# Fitting a nanobody to RecX

How do you hold on to a patch of helix and loop where greasy side chains sit among charged ones? A binder has to cover the hydrocarbon without stranding a charge away from water. That is our problem on the regulatory protein RecX from Chlorobium phaeobacteroides, and our binder is a nanobody. Every structure and binding effect here is computed rather than measured.

The target: MADTDDKKAFDLAIRLLGEREHSRKEIITKLERRKFSEAAIDKTLERLDQLGLIDDRSFAEHFVGSRSRKKPSGKYKLRYELFQKGISETIIDEILSDYDSSAHCLDAAMKKFPFLKGDDHYKRKKLYAFLANRGFDSHSIRETLDQIFRS

The starting nanobody: QLQLVESGGGLVQAGGSLRLSCTASGSTYLMGWFRQGPGKEREFVASIWIELGLIYYVDSVKGRFTISRDNAKNTLYLQMNSLKSEDTAVYYCAAAPSRSELGYRHWGKGTRVTVSS

Predicted structure:
Amino acid sequence: MADTDDKKAFDLAIRLLGEREHSRKEIITKLERRKFSEAAIDKTLERLDQLGLIDDRSFAEHFVGSRSRKKPSGKYKLRYELFQKGISETIIDEILSDYDSSAHCLDAAMKKFPFLKGDDHYKRKKLYAFLANRGFDSHSIRETLDQIFRS
Amino acid sequence: QLQLVESGGGLVQAGGSLRLSCTASGSTYLMGWFRQGPGKEREFVASIWIELGLIYYVDSVKGRFTISRDNAKNTLYLQMNSLKSEDTAVYYCAAAPSRSELGYRHWGKGTRVTVSS
């Protein structure tokens, strides 16, 4: 690949970062899809590191915060998604250590509950499945359901 | 929190020029111009990465538009020359306030540019 392709790879990475924060793996994957060589990608990452424009810890913190506001999710799903983004287990463990699963589980349930139909037994079963699919642990789910269906 | 206010839009004949301004109320790290033409999606026009000094343009405006900034006034400019009817749009200023808050999260209300044939 010529020096012109090195510049094109860097320019694309900069435009991607202008749209939003990216993990290191996300940049690599997107440049690979555009068929940039390994050498061009490596040079780009080196420059982005020197410029302070990629930071996987910052990315992961903001990812969890944004997900919690838009689509509250449990630790199982957040861990899976962060791992797919290439975030190290050390960073994931640190970020999720302070994550309030019970509060987010209740928030997710309260957003879903108005749309459920049927008797309470059917609603409880559907809400459990919904929260499990969102990655919440069984303890958080049961606490949440006990609060909502207490009678 | 960060406010962006555009000005300088108006009606101009094809081949003419306009200069757009955008004043920011606080710190900015990345600023850019976007536009939305009639019946079209919003599109990127130009950006400046302020501390890095990196400037980018969409291909359709290269050589005709120039982005610049007055740091003392915290104001972004877009000099638009050789205007074409296809440049008719509402132009939006957008910004990211810091390196840790990347993404065009803050938007002005826009300024209208109409290019008559």

Numbering runs sequentially along each chain, with no antibody scheme. At the outset, binder W49 lies against target I14, L17, G18 and L53, while binder Y56 hydrogen-bonds to target D11. Each variant is made from the best design so far, which we call the reference, and is compared with it.

## R99K

We begin with binder R99, which rests against target G52, and swap it for lysine. One would expect this variant to bind slightly more tightly than the reference. Lysine keeps the positive charge and touches the same glycine, so the contacts don't explain the small gain. We carry K99 forward.

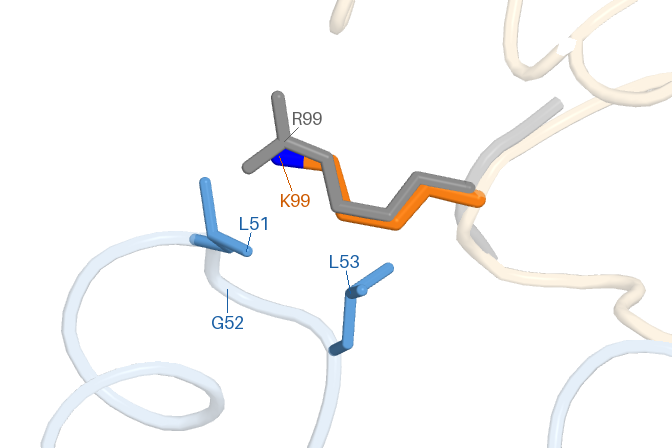
R99K near target L51, G52 and L53, with the old side chain gray, the new one orange and target residues blue. Here and below, any dashes link polar atoms that lie close in one sampled model; the text goes by what most predictions agree on, which may be fewer bonds.

## L54I

Binder L54 leans on target F10 and I14, and here it becomes its isomer, isoleucine. The predicted direction for binding is downward. No reliable pose emerges, so we have no new contacts to read. Isoleucine branches closer to the backbone, and that shape may fit poorly here. Leucine stays.

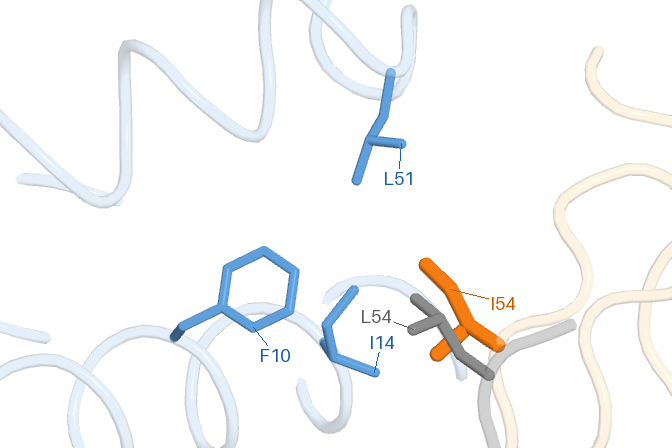
L54I with target F10, I14 and L51.

## L52V

Next, binder L52, which touches target L51, is shortened to valine. The edit is predicted to leave the nanobody neither much tighter nor much looser. Valine still reaches L51, which may be why the change matters so little, although binder L102 loses contact with target L17. The reference is unchanged.

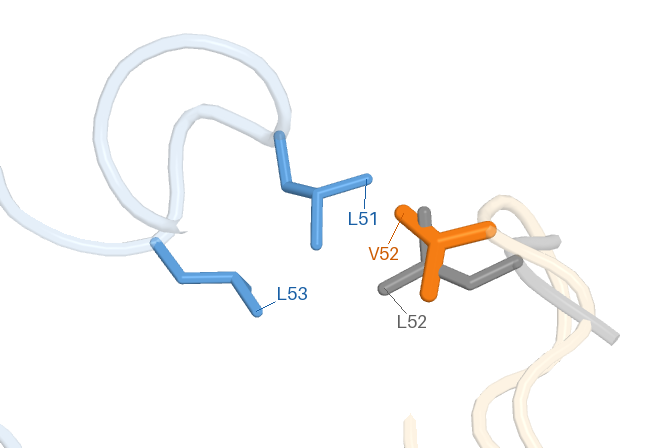
L52V beside target L51 and L53.

## Y29R

Binder Y29 sits against target L53, and we replace it with arginine. Predicted affinity is severely compromised. The variant cannot be placed on the target with confidence. Plausibly a leucine surface suits an aromatic ring much better than a charged group that prefers water. We keep tyrosine.

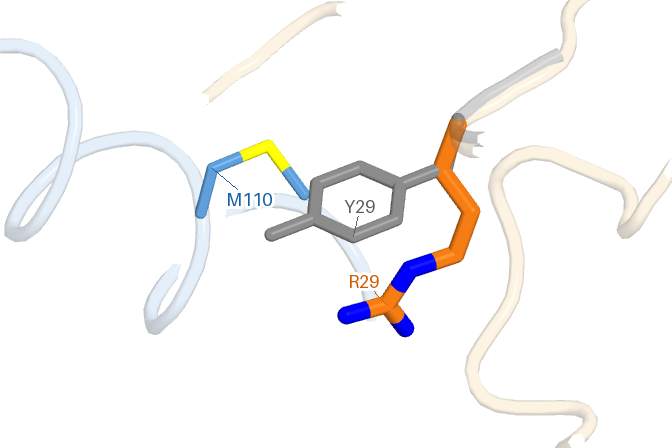
Y29R with target M110, the old binder laid onto the new pose.

## L54K

Back at binder L54, against target F10 and I14, we now put in lysine. The modelled grip is looser than before. The pose is uncertain, but a reasonable guess is that a charge is costly beside two hydrophobic side chains. The edit is dropped.

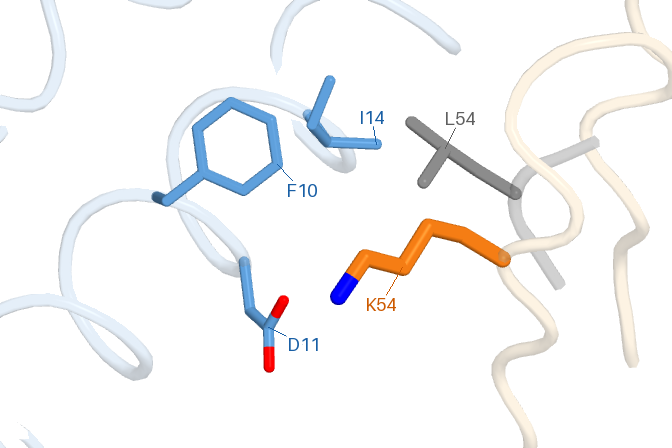
L54K with target F10, D11 and I14.

## K99P

Binder K99, in contact with target G52, becomes proline. We would expect this variant to bind more weakly than the reference. There is no dependable structure to inspect. Proline removes the long, charged side chain and also restricts the backbone, and either could be responsible. Lysine remains.

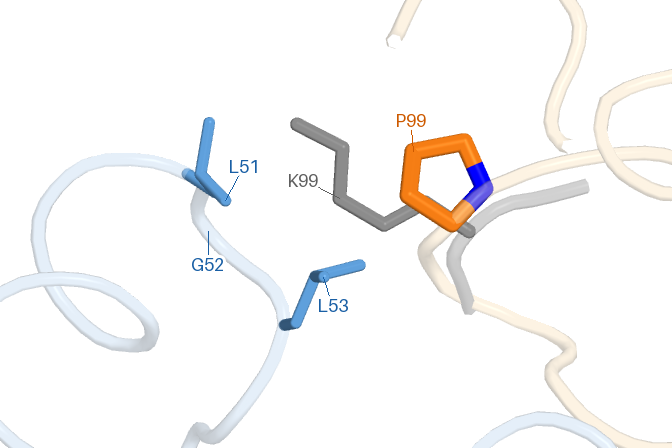
K99P near target L51, G52 and L53.

## S100N

Binder S100 makes a backbone hydrogen bond to target H62, and we change it to asparagine. Predicted binding shows no real movement either way. Asparagine only grazes H62, while binder Y56 picks up target R15, so loss and gain may roughly cancel. We stay with serine.

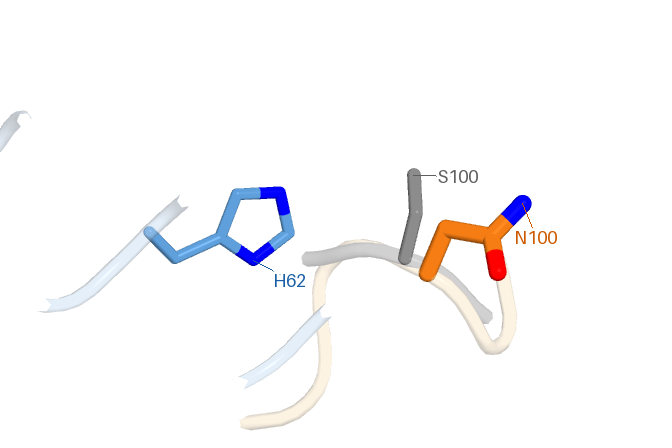
S100N beside target H62.

## P97G

Binder P97 has no lasting contact with the target. What happens when it becomes glycine? By prediction, the nanobody becomes a far tighter binder, and this is our new reference.

Glycine makes no steady contact either, but the pose shifts. Binder F44 now meets target E19, binder S47 meets target G18, and binder Y56 meets target R15. In exchange, Y56 lets go of target D11, and binder L54 leaves target F10. Replacing a rigid residue with a flexible one probably lets the loop, and the nanobody with it, settle differently.

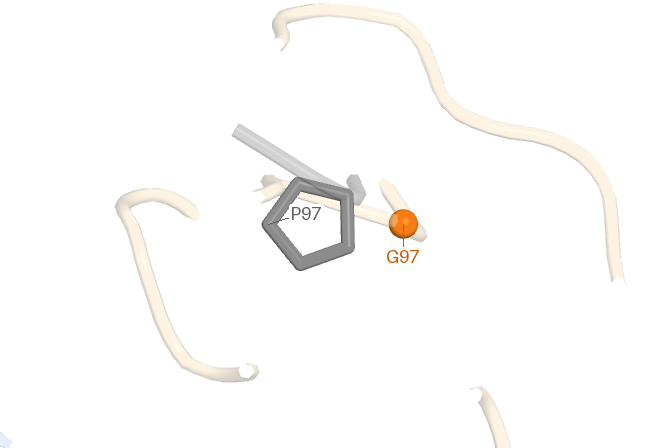
P97G, with no target residue close enough to be drawn.

## L102R

In this pose, binder L102 nestles among target E21, L53, I54 and D55, with a backbone hydrogen bond to target S58. We make it arginine. Computed affinity suffers badly.

Arginine forms a salt bridge and a backbone-to-backbone hydrogen bond with target E21, and also hydrogen-bonds to target H62. But the pose moves, and despite some new packing elsewhere, binder Y29, F44 and S47 lose target L53, E19 and G18, respectively. The polar bonds apparently cannot replace a well-seated leucine, so we keep L102.

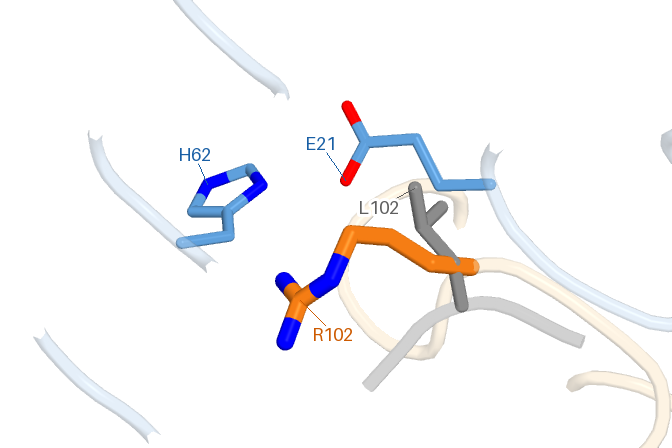
L102R with target E21 and H62, the old binder laid onto the new pose.

## K99A

Binder K99 now hydrogen-bonds to the backbone of target L51, and we trim it to alanine. The predicted grip is far looser than before. Alanine merely brushes target L51 and G52, and binder L102 loses target I54 and its bond to S58. Gains elsewhere, including a salt bridge from binder E41 to target K70, don't compensate. Lysine seems to anchor the loop, and it stays.

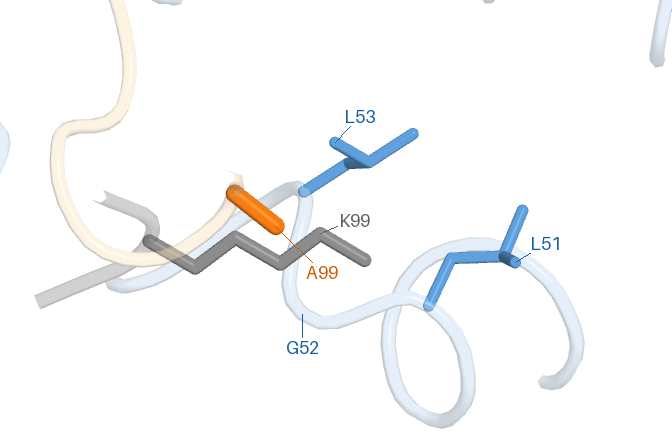
K99A near target L51, G52 and L53.

## L54A

Since the pose shifted, binder L54 only skims target I14. Here it becomes alanine. One would expect slightly tighter binding than with the reference. Alanine also just skims I14, but binder W49 and Y56 gain hydrogen bonds to the backbone of target I14 and D11, respectively. Perhaps removing idle bulk lets these neighbours settle in. We carry A54 forward.

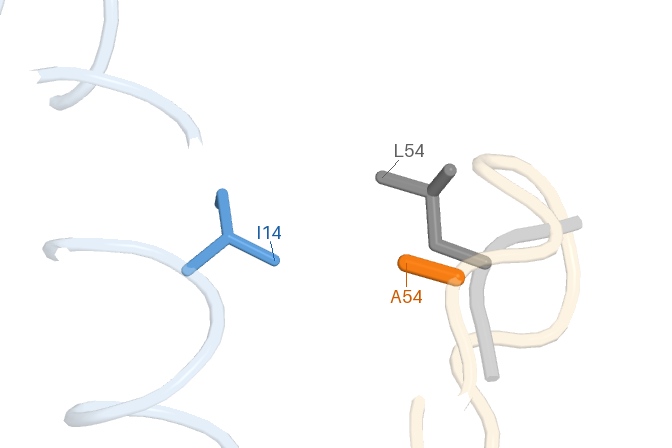
L54A beside target I14.

## E101H

Binder E101 makes only glancing contact with target S58, and we exchange it for histidine. Predicted binding heads sharply downward. No trustworthy pose results, and so light a contact doesn't explain so large a loss. The negative charge might help organize a loop that also carries K99 and R105. We retain glutamate.

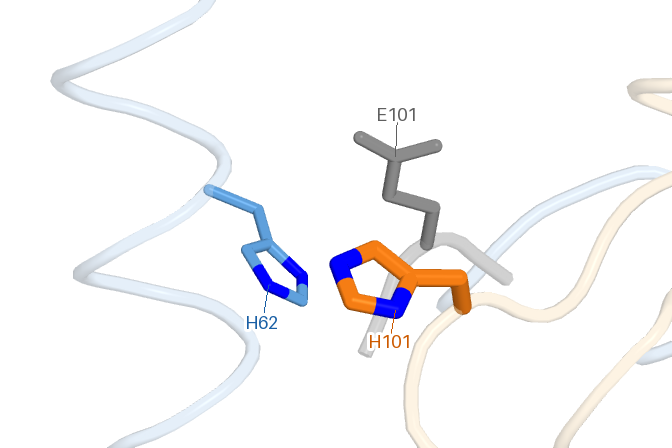
E101H with target H62, the old binder laid onto the new pose.

## K99A, with A54 in place

In the current reference, binder K99 bonds to the backbone of target L51 and also lies along target L53. Again it becomes alanine. The edit is predicted to make a far looser binder. Alanine scarcely reaches target G52. Binder Y29 loses L53, binder L102 loses its bond to target S58, and binder R105 loses its salt bridge to target E21. In two backgrounds, then, lysine appears to support contacts beyond its own, and we keep it.

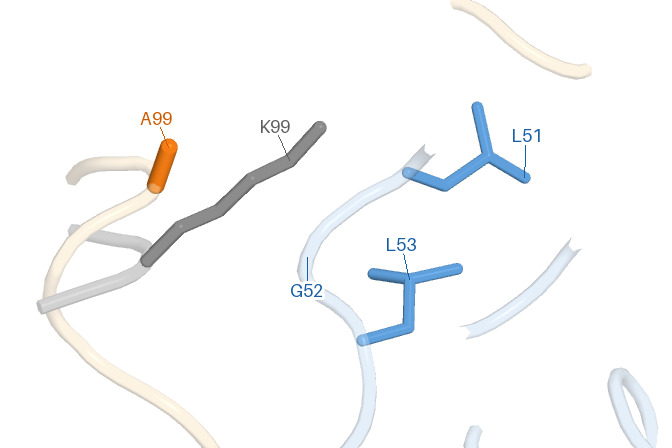
K99A in the A54 background, with target L51, G52 and L53.

## Y104K

Binder Y104 covers target G18 and hydrogen-bonds to its backbone. We substitute lysine. Modelled affinity is compromised. Lysine rests on target H62 instead, and among other rearrangements, binder S47 leaves G18 and binder Y56 loses its bond to the backbone of target D11. Glycine leaves a flat, exposed spot on a helix, which a ring with a hydroxyl probably suits better. Tyrosine stays.

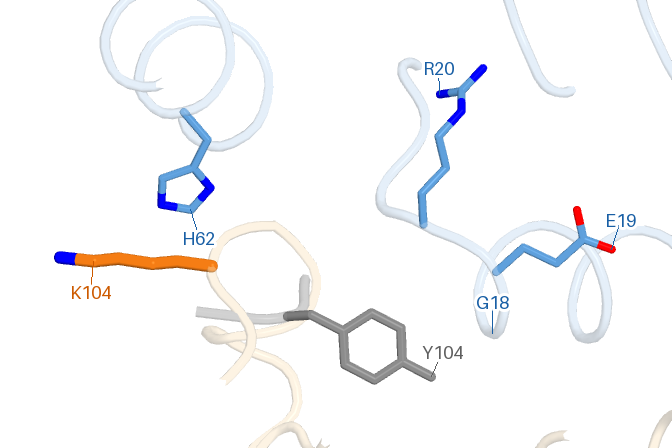
Y104K with target G18, E19, R20 and H62.

## R105Y

Binder R105 forms a salt bridge with target E21 and hydrogen bonds to target S58 and H62, also lying against that histidine. We try tyrosine. The computed grip is looser than before. Tyrosine preserves the H62 contacts but not the others, and binder L102 loses its own hold on E21 and S58. Arginine's charge and multiple donors likely matter here, so the reference stands.

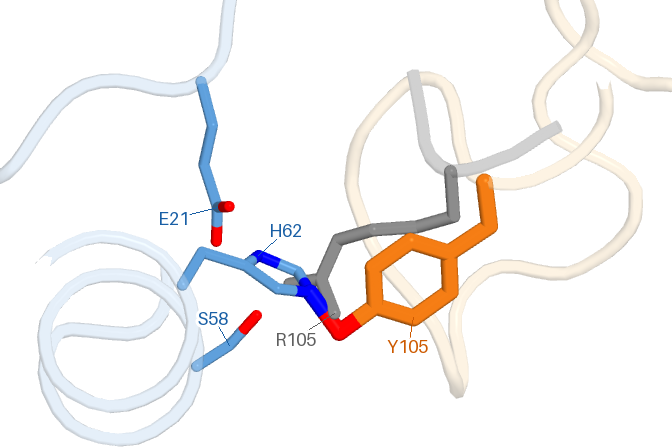
R105Y with target E21, S58 and H62.

## A54I

Binder A54, hardly in contact with target I14, grows to isoleucine. We would expect this variant to bind more weakly than the reference. Isoleucine does press against I14, but binder L52 loses that same residue, binder Y56 loses its bond to target D11, and binder Y29 loses target L53. Isoleucine has now cost us in two backgrounds, perhaps because its branched shape disturbs its neighbours. We keep alanine.

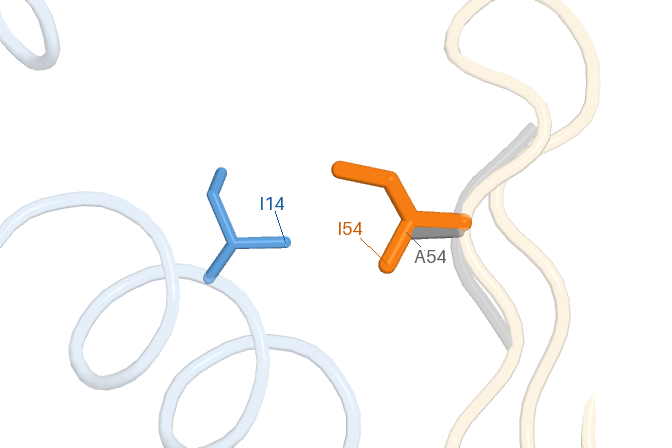
A54I beside target I14.

## L54A+P97G+R99K

The best design overall carries L54A+P97G+R99K: QLQLVESGGGLVQAGGSLRLSCTASGSTYLMGWFRQGPGKEREFVASIWIELGAIYYVDSVKGRFTISRDNAKNTLYLQMNSLKSEDTAVYYCAAAGSKSELGYRHWGKGTRVTVSS

It is predicted to bind far better than the start, with P97G the largest step, and we can be moderately confident in its modelled interface.

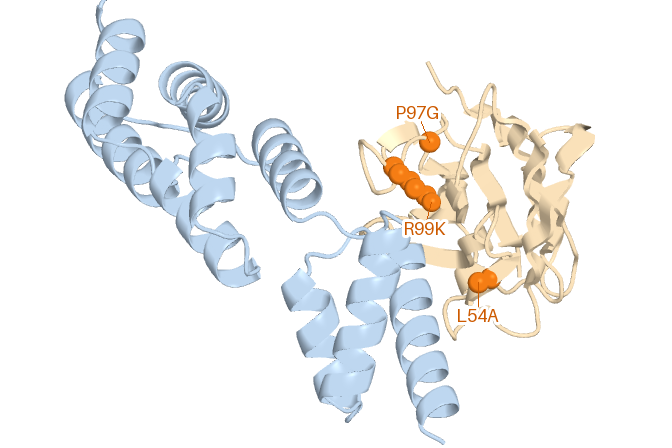
The whole final complex, with the target pale blue, the binder pale orange and the side chains of L54A+P97G+R99K as orange spheres.

So what does RecX want from a binder? The predictions favor aromatic and hydrophobic cover for target I14, L17, G18 and L53. Binder W49 spans all four, although we never vary it, while Y29 adds a ring on L53 and Y104 one on G18. Binder 102 does better as leucine than as arginine, nestled against the target loop around I54.

Around that core, they favor polar groups with specific partners: lysine at binder 99 for the backbone of target L51, and arginine at binder 105 for target E21, S58 and H62. They also favor glycine at binder 97, glutamate at 101 and, in the final pose, a small residue at 54, even though these touch the target little or not at all. Binder 52 and 100 tolerate the conservative edits we see in the earlier pose.

The predictions argue against positive charge at binder 29, 54, 102 and 104, isoleucine at 54, and alanine or proline at 99. They also warn against counting a new contact as progress before seeing what the rest of the interface gives up for it.